# Designing a minibinder for a phosphate ABC transporter substrate-binding protein

The target was a phosphate ABC transporter substrate-binding protein from Pseudomonadota.

Target sequence: MTRCARLLLLLALLLPAWARADADLVLVVNAKSGVDRLTQEEAVNIFMGRYRQLPSGIPAVPIDQPDTQPEKALFYRLLVNKDLAEINAYWARLLFSGRTSPPHQAKSAAEALDLLARQRGAIGYIERSQVDARVKIVLDLGR

Starting binder sequence: SQEIKNYYMDSFFKDNMPVLKARRKRLRDNGDGDSEEAKMVAQMKKLLKKAKKLFDEGKANGEGEFSPELKKLFEEWFVLYDKLKQ

Predicted starting complex, target first:
């Protein structure tokens, strides 16, 4: 009994650091945006192109991570329960019709954070561990 | 801009073709290879390949507008896409 419990405890300590970090995705805005929080409905409407402004009245600049970043697929699954093929079909249809523009596609995770820090209307999704004083968490996507 | 438009259109083709291929494989593996769904998926693959070719040609020629042929292919594709989502 005690040897099995010690073995299980030791095995738990061998897990890699990335496996112990939950996928803890947050929606953030520029710290100077004047926005303190958003509902999920507001976030959906901004990222799907229905709202062009943040609640503060500042023009919204939604930022997408690159397709290679796992945060992007996770974000859209959590936000609207859709995979990236469905999201890309949604935008292809709207772009084909000429109606609106999709979110700004960052070239890297680092560029996404830099855009969030520099543009007052920027809104994006990052892991909580990446949050610094230049951005403000407005919705906890969890998981 | 045209660069953002091209990025999302390229992403659309890149992501949706494997989805259709996988769906057709699942239908065949489940014994539904001759179903109406399988016929629609096969047609969607055909339309998407042709649309990608036309889009890539227009992009290579510096064209900013979708040709009438490409618009028709997308219209047909999305009719099937909507049916399969229901």
């Amino acid at each position: 009994m005690t040897r099995c419990a010690r073995l299980l405890l030791l095995l738990a300590l061998l897990l890699p650091a990335w496996a112990r970090a939950d996928a803890d995705l947050v929606l953030v805005v520029n710290a100077k945006s004047g926005v303190d929080r958003l509902t999920q409905e507001e976030a959906v409407n901004i990222f799907m192109g229905r709202y062009r402004q943040l609640p503060s009245g500042i023009p919204a600049v939604p930022i997408d991570q690159p397709d290679t970043q796992p945060e992007k697929a996770l974000f859209y699954r959590l936000l609207v329960n859709k995979d990236l093929a469905e999201i890309n079909a949604y935008w292809a249809r709207l772009l084909f019709s000429g109606r609106t523009s999709p979110p700004h596609q960052a070239k890297s995770a680092a560029e996404a954070l830099d855009l969030l820090a520099r543009q007052r209307g920027a809104i994006g999704y990052i892991e909580r561990s990446q949050v610094d004083a230049r951005v403000k968490i407005v919705l906890d996507l969890g998981r | 801009s045209q660069e953002i438009k091209n990025y999302y259109m390229d992403s659309f083709f890149k992501d949706n073709m494997p989805v259709l291929k996988a769906r057709r494989k699942r239908l065949r593996d489940n014994g539904d290879g001759d179903s109406e769904e399988a016929k629609m998926v096969a047609q969607m693959k055909k339309l998407l390949k042709k649309a990608k070719k036309l889009f890539d040609e227009g992009k290579a020629n510096g064209e900013g507008e979708f040709s009438p042929e490409l618009k028709k292919l997308f219209e047909e594709w999305f009719v099937l896409y909507d049916k399969l989502k229901q």

All structures and changes in binding described here were predicted by computation, not measured in an experiment.

## Helix 3 and the loop before it

Trial 1 changed K to R at position 71, in the binder's helix 3, and was predicted to destabilize the complex. Lysine had rested against target F96, whereas arginine hydrogen-bonded to that residue's backbone. Binder M9 gained contact with F96, but binder Y8 lost its hydrogen bond to the backbone of target P103, so the new interactions may not have repaid what was lost. The starting design remained the reference, meaning the best design so far, on which each edit was made and judged.

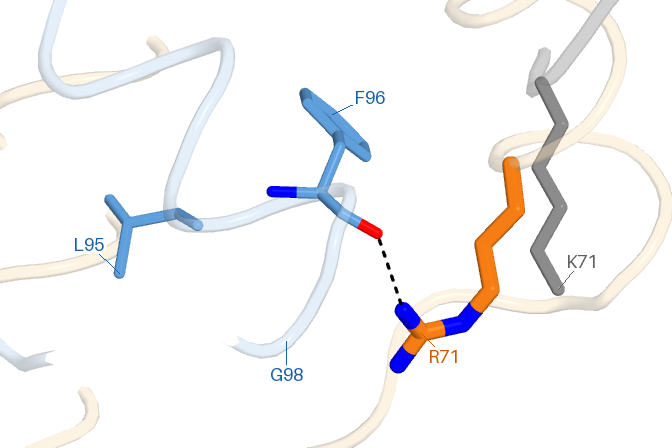
K to R at binder position 71 beside target L95, F96 and G98, with the old side chain in gray, the new one in orange and target residues in blue. Here and below, any dashes link polar atoms that lie close in one sampled model; the text follows the consensus of the predictions, so the two can differ.

In trial 2, D to E at position 82 was also predicted to destabilize the complex. Both acids formed a salt bridge with target R93, but glutamate is a carbon longer, and contacts shifted along the binder's helix 1. Despite some new packing, binder Y8 lost its hydrogen bonds to target D64 and P103, and binder F12 left target N88. Keeping the bridge with a longer side chain may have disturbed the fit elsewhere. D82 stayed.

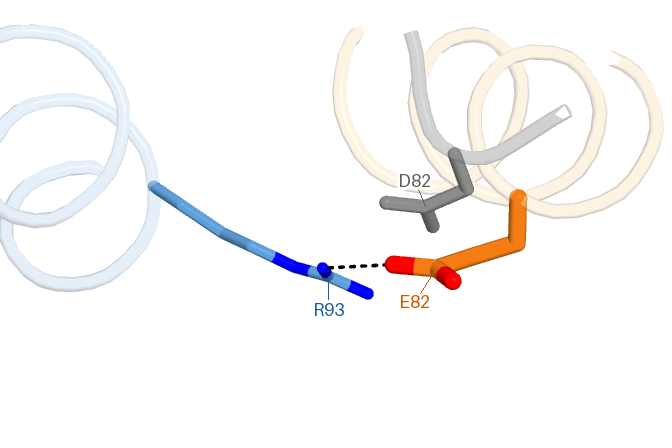
D to E at binder position 82, with target R93.

Trial 3, F to L at position 74, was predicted to stabilize the complex greatly. Leucine lay against target F96, as phenylalanine had, but its neighbours rearranged: binder F78 reached F96, binder F66 reached target L95, and binder K71 lost contact with F96. The smaller hydrophobic side chain probably left room for the surrounding rings to settle onto this nonpolar patch. This variant became the reference.

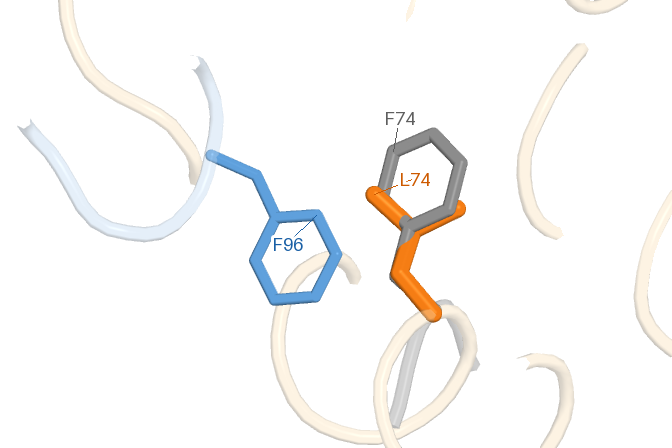
F to L at binder position 74, with target F96.

Predicted stability was about the same after trial 4, F to N at position 66. In this binder loop, phenylalanine had covered target L95 and F96, while asparagine made no lasting contact. Binder F78 also left F96, but binder M9 and L70 moved against it, which may have compensated. The reference kept F66.

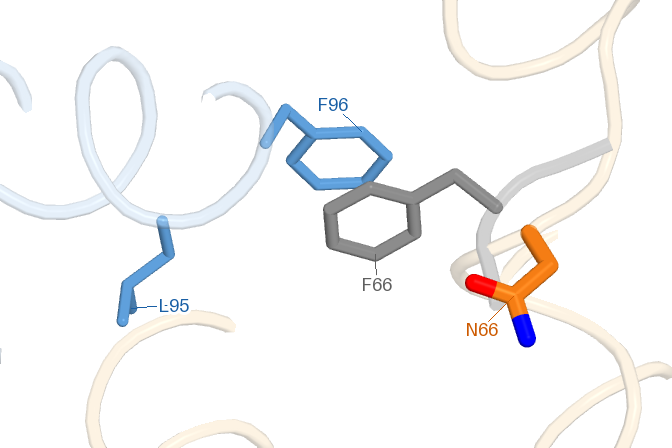
F to N at binder position 66, with target L95 and F96.

Trial 5 changed L to R at position 74, and the prediction was a strongly destabilized complex. Arginine still touched target F96, but it brought a long, charged side chain to a hydrophobic patch near the positive target R93. Helix 1 lost contacts too, including the hydrogen bond from binder Y8 to target P103 and the packing of binder M9 against target A92. Together with trial 3, this suggested that the site suited a compact, nonpolar residue. L74 was retained.

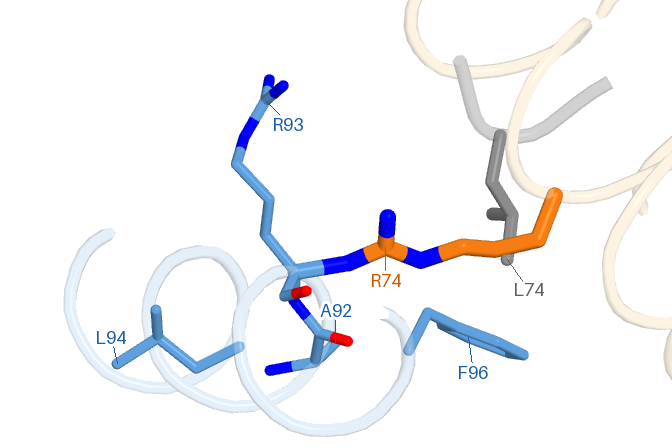
L to R at binder position 74, with target A92, R93, L94 and F96.

## Helices 1 and 3 around the target helix

Trial 6, D to S at position 15 in helix 1, was predicted to stabilize the complex. Serine preserved aspartate's contact with target A85 and its hydrogen bond to target N88, and the backbone of binder S11 gained a hydrogen bond to N88. In the starting design, aspartate had also sat near the like-charged target D67, so shedding the charge while remaining polar may have helped. S15 joined L74 in the reference.

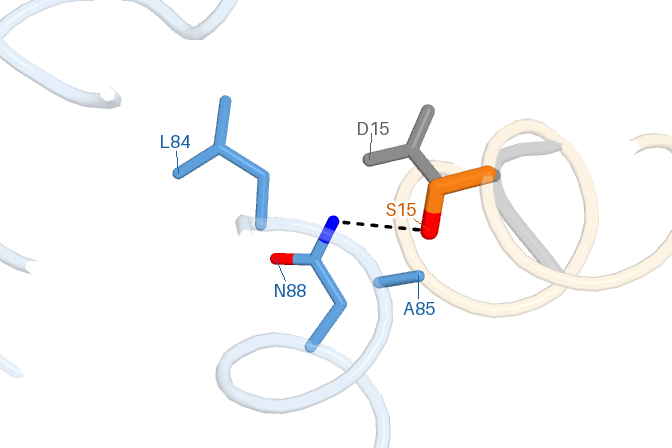
D to S at binder position 15, with target L84, A85 and N88.

In trial 7, R to E at position 26 left predicted stability essentially unchanged. Neither side chain, farther along helix 1, made a persistent contact with the target, which probably explained why even a charge reversal mattered so little. The edit was not kept.

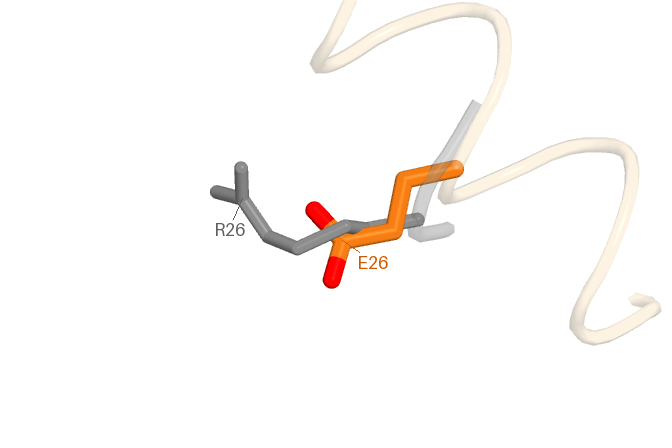
R to E at binder position 26, with no target residue near enough to be drawn.

A large destabilization was predicted for trial 8, F to E at position 78 in helix 3. The ring had spanned target A89, R93 and F96, whereas glutamate engaged only R93, with which it formed a salt bridge. Binder W77 gained contact with A89, and binder S11 lost a hydrogen bond to target D67. The new charge pair was apparently a poor substitute for broad hydrophobic coverage, and F78 stayed.

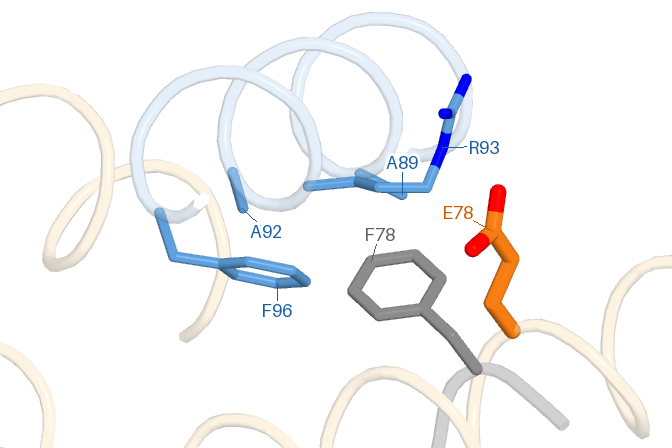
F to E at binder position 78, with target A89, A92, R93 and F96.

Trial 9 changed E to L at position 75 and was predicted to neither stabilize nor destabilize the complex appreciably. Both side chains leaned on target F96. Glutamate's nonpolar stem may already have supplied what little this position could offer, so the added hydrophobicity brought no clear benefit. The reference kept E75.

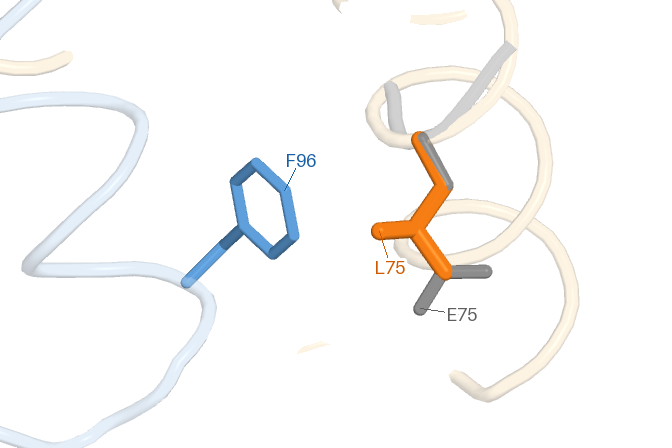
E to L at binder position 75, with target F96.

With S to V at position 15, trial 10 was predicted to destabilize the complex. Valine still touched target A85 but had no hydroxyl to bond with target N88, and the backbone bond from binder S11 to N88 disappeared as well. Across aspartate, serine and valine, the likeliest preference was for a small, uncharged hydrogen-bonding group. S15 remained.

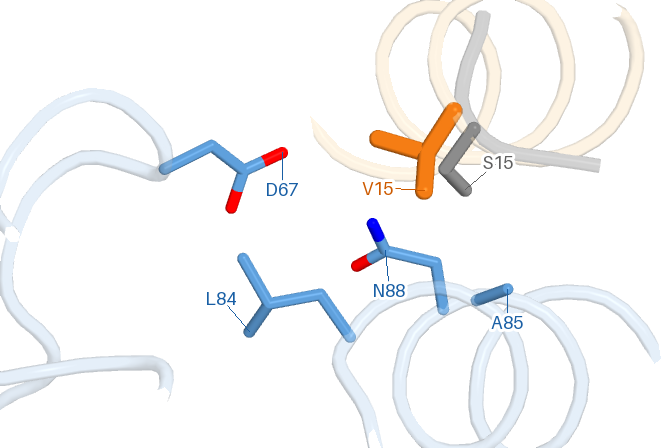
S to V at binder position 15, with target D67, L84, A85 and N88.

Trial 11, N to Q at position 16, made no appreciable difference to predicted stability. The longer amide kept the hydrogen bond to the backbone of target A85 but no longer packed against that residue. Either amide seemed able to serve here, and N16 was left in place.

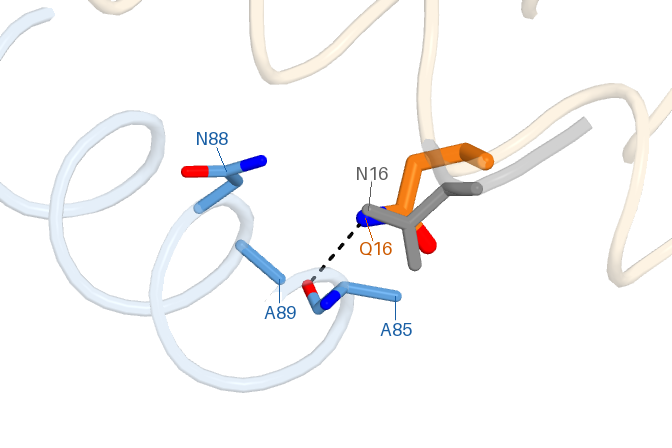
N to Q at binder position 16, with target A85, N88 and A89.

In trial 12, F to E at position 12 was predicted to destabilize the complex severely. Glutamate stayed against target A89 and A92 but lost the ring's contact with target N88. Binder Y8 lost its hydrogen bonds to target D64 and P103, and binder M9 left A92, although binder I4 and Y7 made new contacts. Alanines offer a flat, nonpolar surface that suits a ring and cannot balance a charge, which plausibly accounted for the penalty. The reference kept F12.

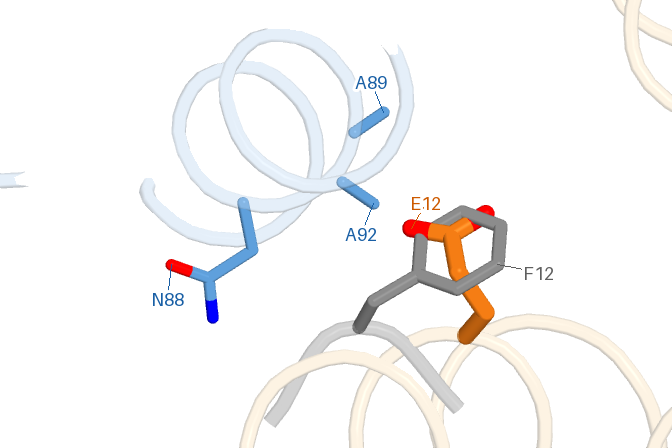
F to E at binder position 12, with target N88, A89 and A92.

Trial 13 changed F to I at position 78, and the complex was again predicted to be greatly destabilized. The variant could not be placed reliably on the target, so there were no new contacts to explain the result. Since both isoleucine and glutamate fared badly, the position may have needed the reach and flat shape of the ring as well as its hydrophobicity. F78 was retained.

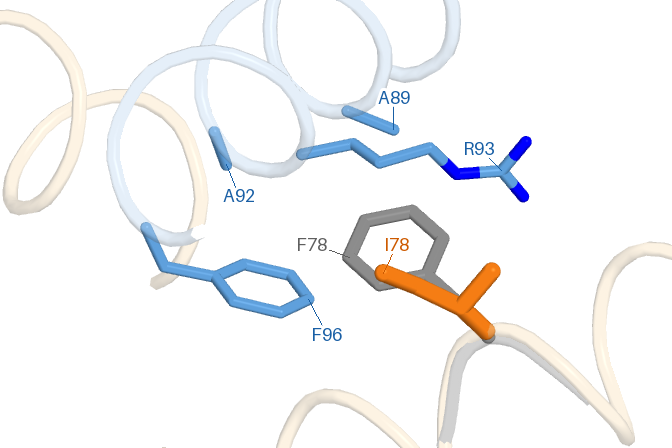
F to I at binder position 78, with the variant laid onto the earlier design's pose beside target A89, A92, R93 and F96.

## The start of helix 1 and the rim of the interface

Trial 14, I to N at position 4, was predicted to stabilize the complex. Isoleucine had touched P102 in a target loop. Asparagine instead hydrogen-bonded to the backbone of target P103 and Q105 and lay against target H104. Binder Y8 gained packing with P103 and Q105, and binder Y7 with target D67. Loops often leave backbone groups available, and an amide that paired with them may have seated this end of the helix more closely. N4 was carried forward with S15 and L74.

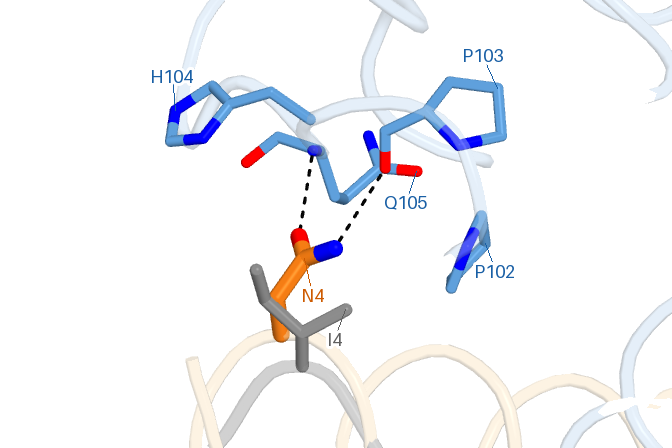
I to N at binder position 4, with target P102, P103, H104 and Q105.

Destabilization was predicted for trial 15, N to V at position 4. Like isoleucine, valine touched target P102 and could offer no side-chain hydrogen bonds. The extra packing by binder Y7 and Y8 vanished too, supporting the idea that this site rewarded a polar partner for the loop's backbone. N4 stayed.

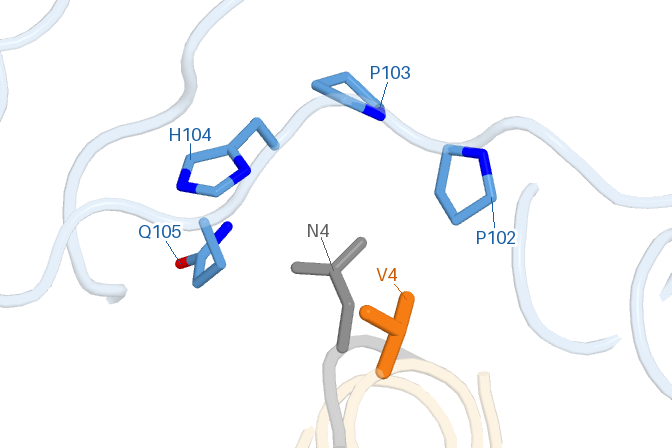
N to V at binder position 4, with target P102, P103, H104 and Q105.

Trial 16 changed E to G at position 75 and left the complex about as stable in prediction as the reference. Glycine only grazed target F96, while binder F78 gained contact with target A92. With glutamate, leucine and glycine all faring alike, this side chain appeared to contribute little. The edit was set aside.

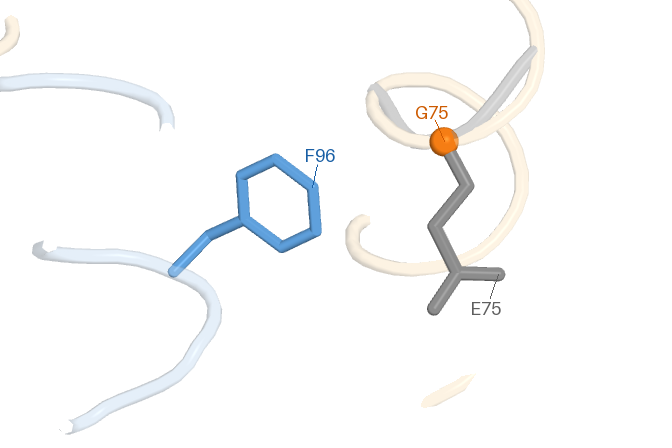
E to G at binder position 75, with target F96.

In trial 17, E to L at position 3 was predicted to be roughly neutral. Glutamate's salt bridge with target K107 was lost, and leucine found no regular partner. Salt bridges at the edge of an interface compete with water, which may be why this one was dispensable. The reference was unchanged.

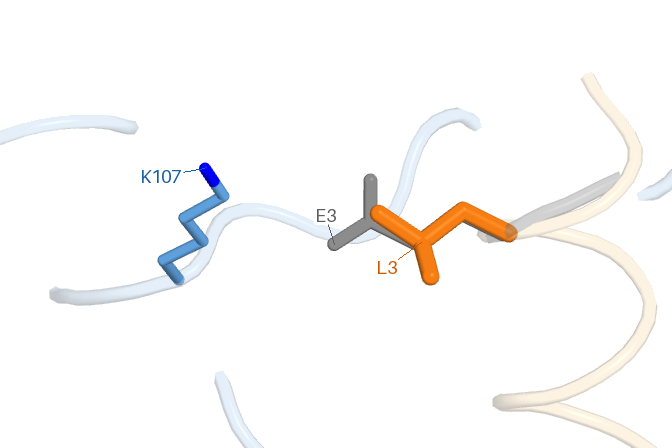
E to L at binder position 3, with target K107.

Trial 18, E to Y at position 3, likewise had little effect on predicted stability. Tyrosine lay along target K107 in place of the salt bridge, and binder Y8 lost its packing against target P103. The position seemed to tolerate charged, aliphatic and aromatic residues alike, and E3 was kept.

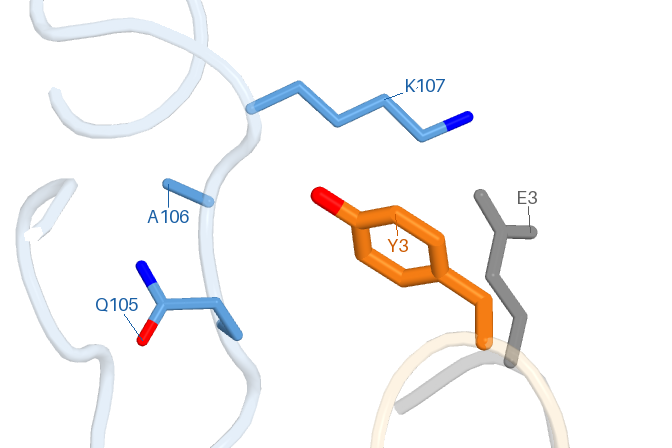
E to Y at binder position 3, with target Q105, A106 and K107.

## The interface as a whole

The best design was the reference established in trial 14. It combined F to L at position 74, D to S at position 15 and I to N at position 4, and was predicted to form a far more stable complex than the starting design.

Final binder sequence: SQENKNYYMDSFFKSNMPVLKARRKRLRDNGDGDSEEAKMVAQMKKLLKKAKKLFDEGKANGEGEFSPELKKLLEEWFVLYDKLKQ

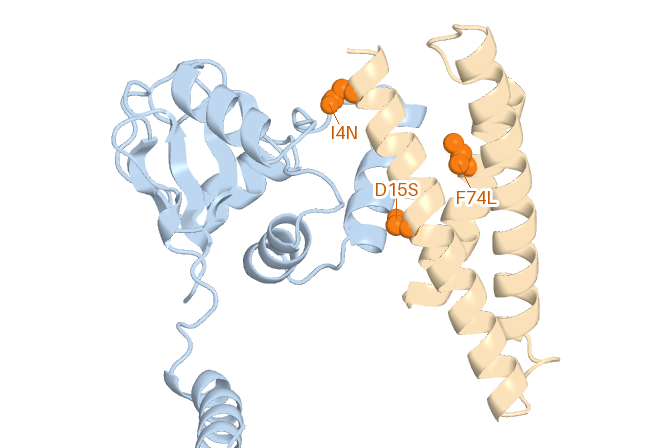
The whole final complex, with the target in pale blue, the binder in pale orange and the side chains that differ from the start as orange spheres.

The predictions favored a well-fitted hydrophobic cover over the target helix from A89 to F96. Phenylalanine was the best residue tried at binder positions 12 and 78, while position 74 did best with the more compact leucine. Beside this core, they favored small, neutral hydrogen-bonding side chains: serine at binder position 15 for target N88, and asparagine at position 4 for the backbone of target P103 and Q105. Binder Y8 was never edited, but its hydrogen bonds to target D64 or P103 were lost in several destabilized variants, suggesting that they were worth preserving.

The predictions disfavored the charged residues tried at binder positions 12, 74 and 78, isoleucine at 78, and nonpolar branched side chains at 4 and 15. Even conservative edits carried a predicted cost at 71 and 82, where lysine and aspartate were preferred. Positions 3, 16, 26, 66 and 75 tolerated the edits tried, so the modelled interface left room for variation there, provided that the hydrophobic core and its flanking hydrogen bonds stayed intact.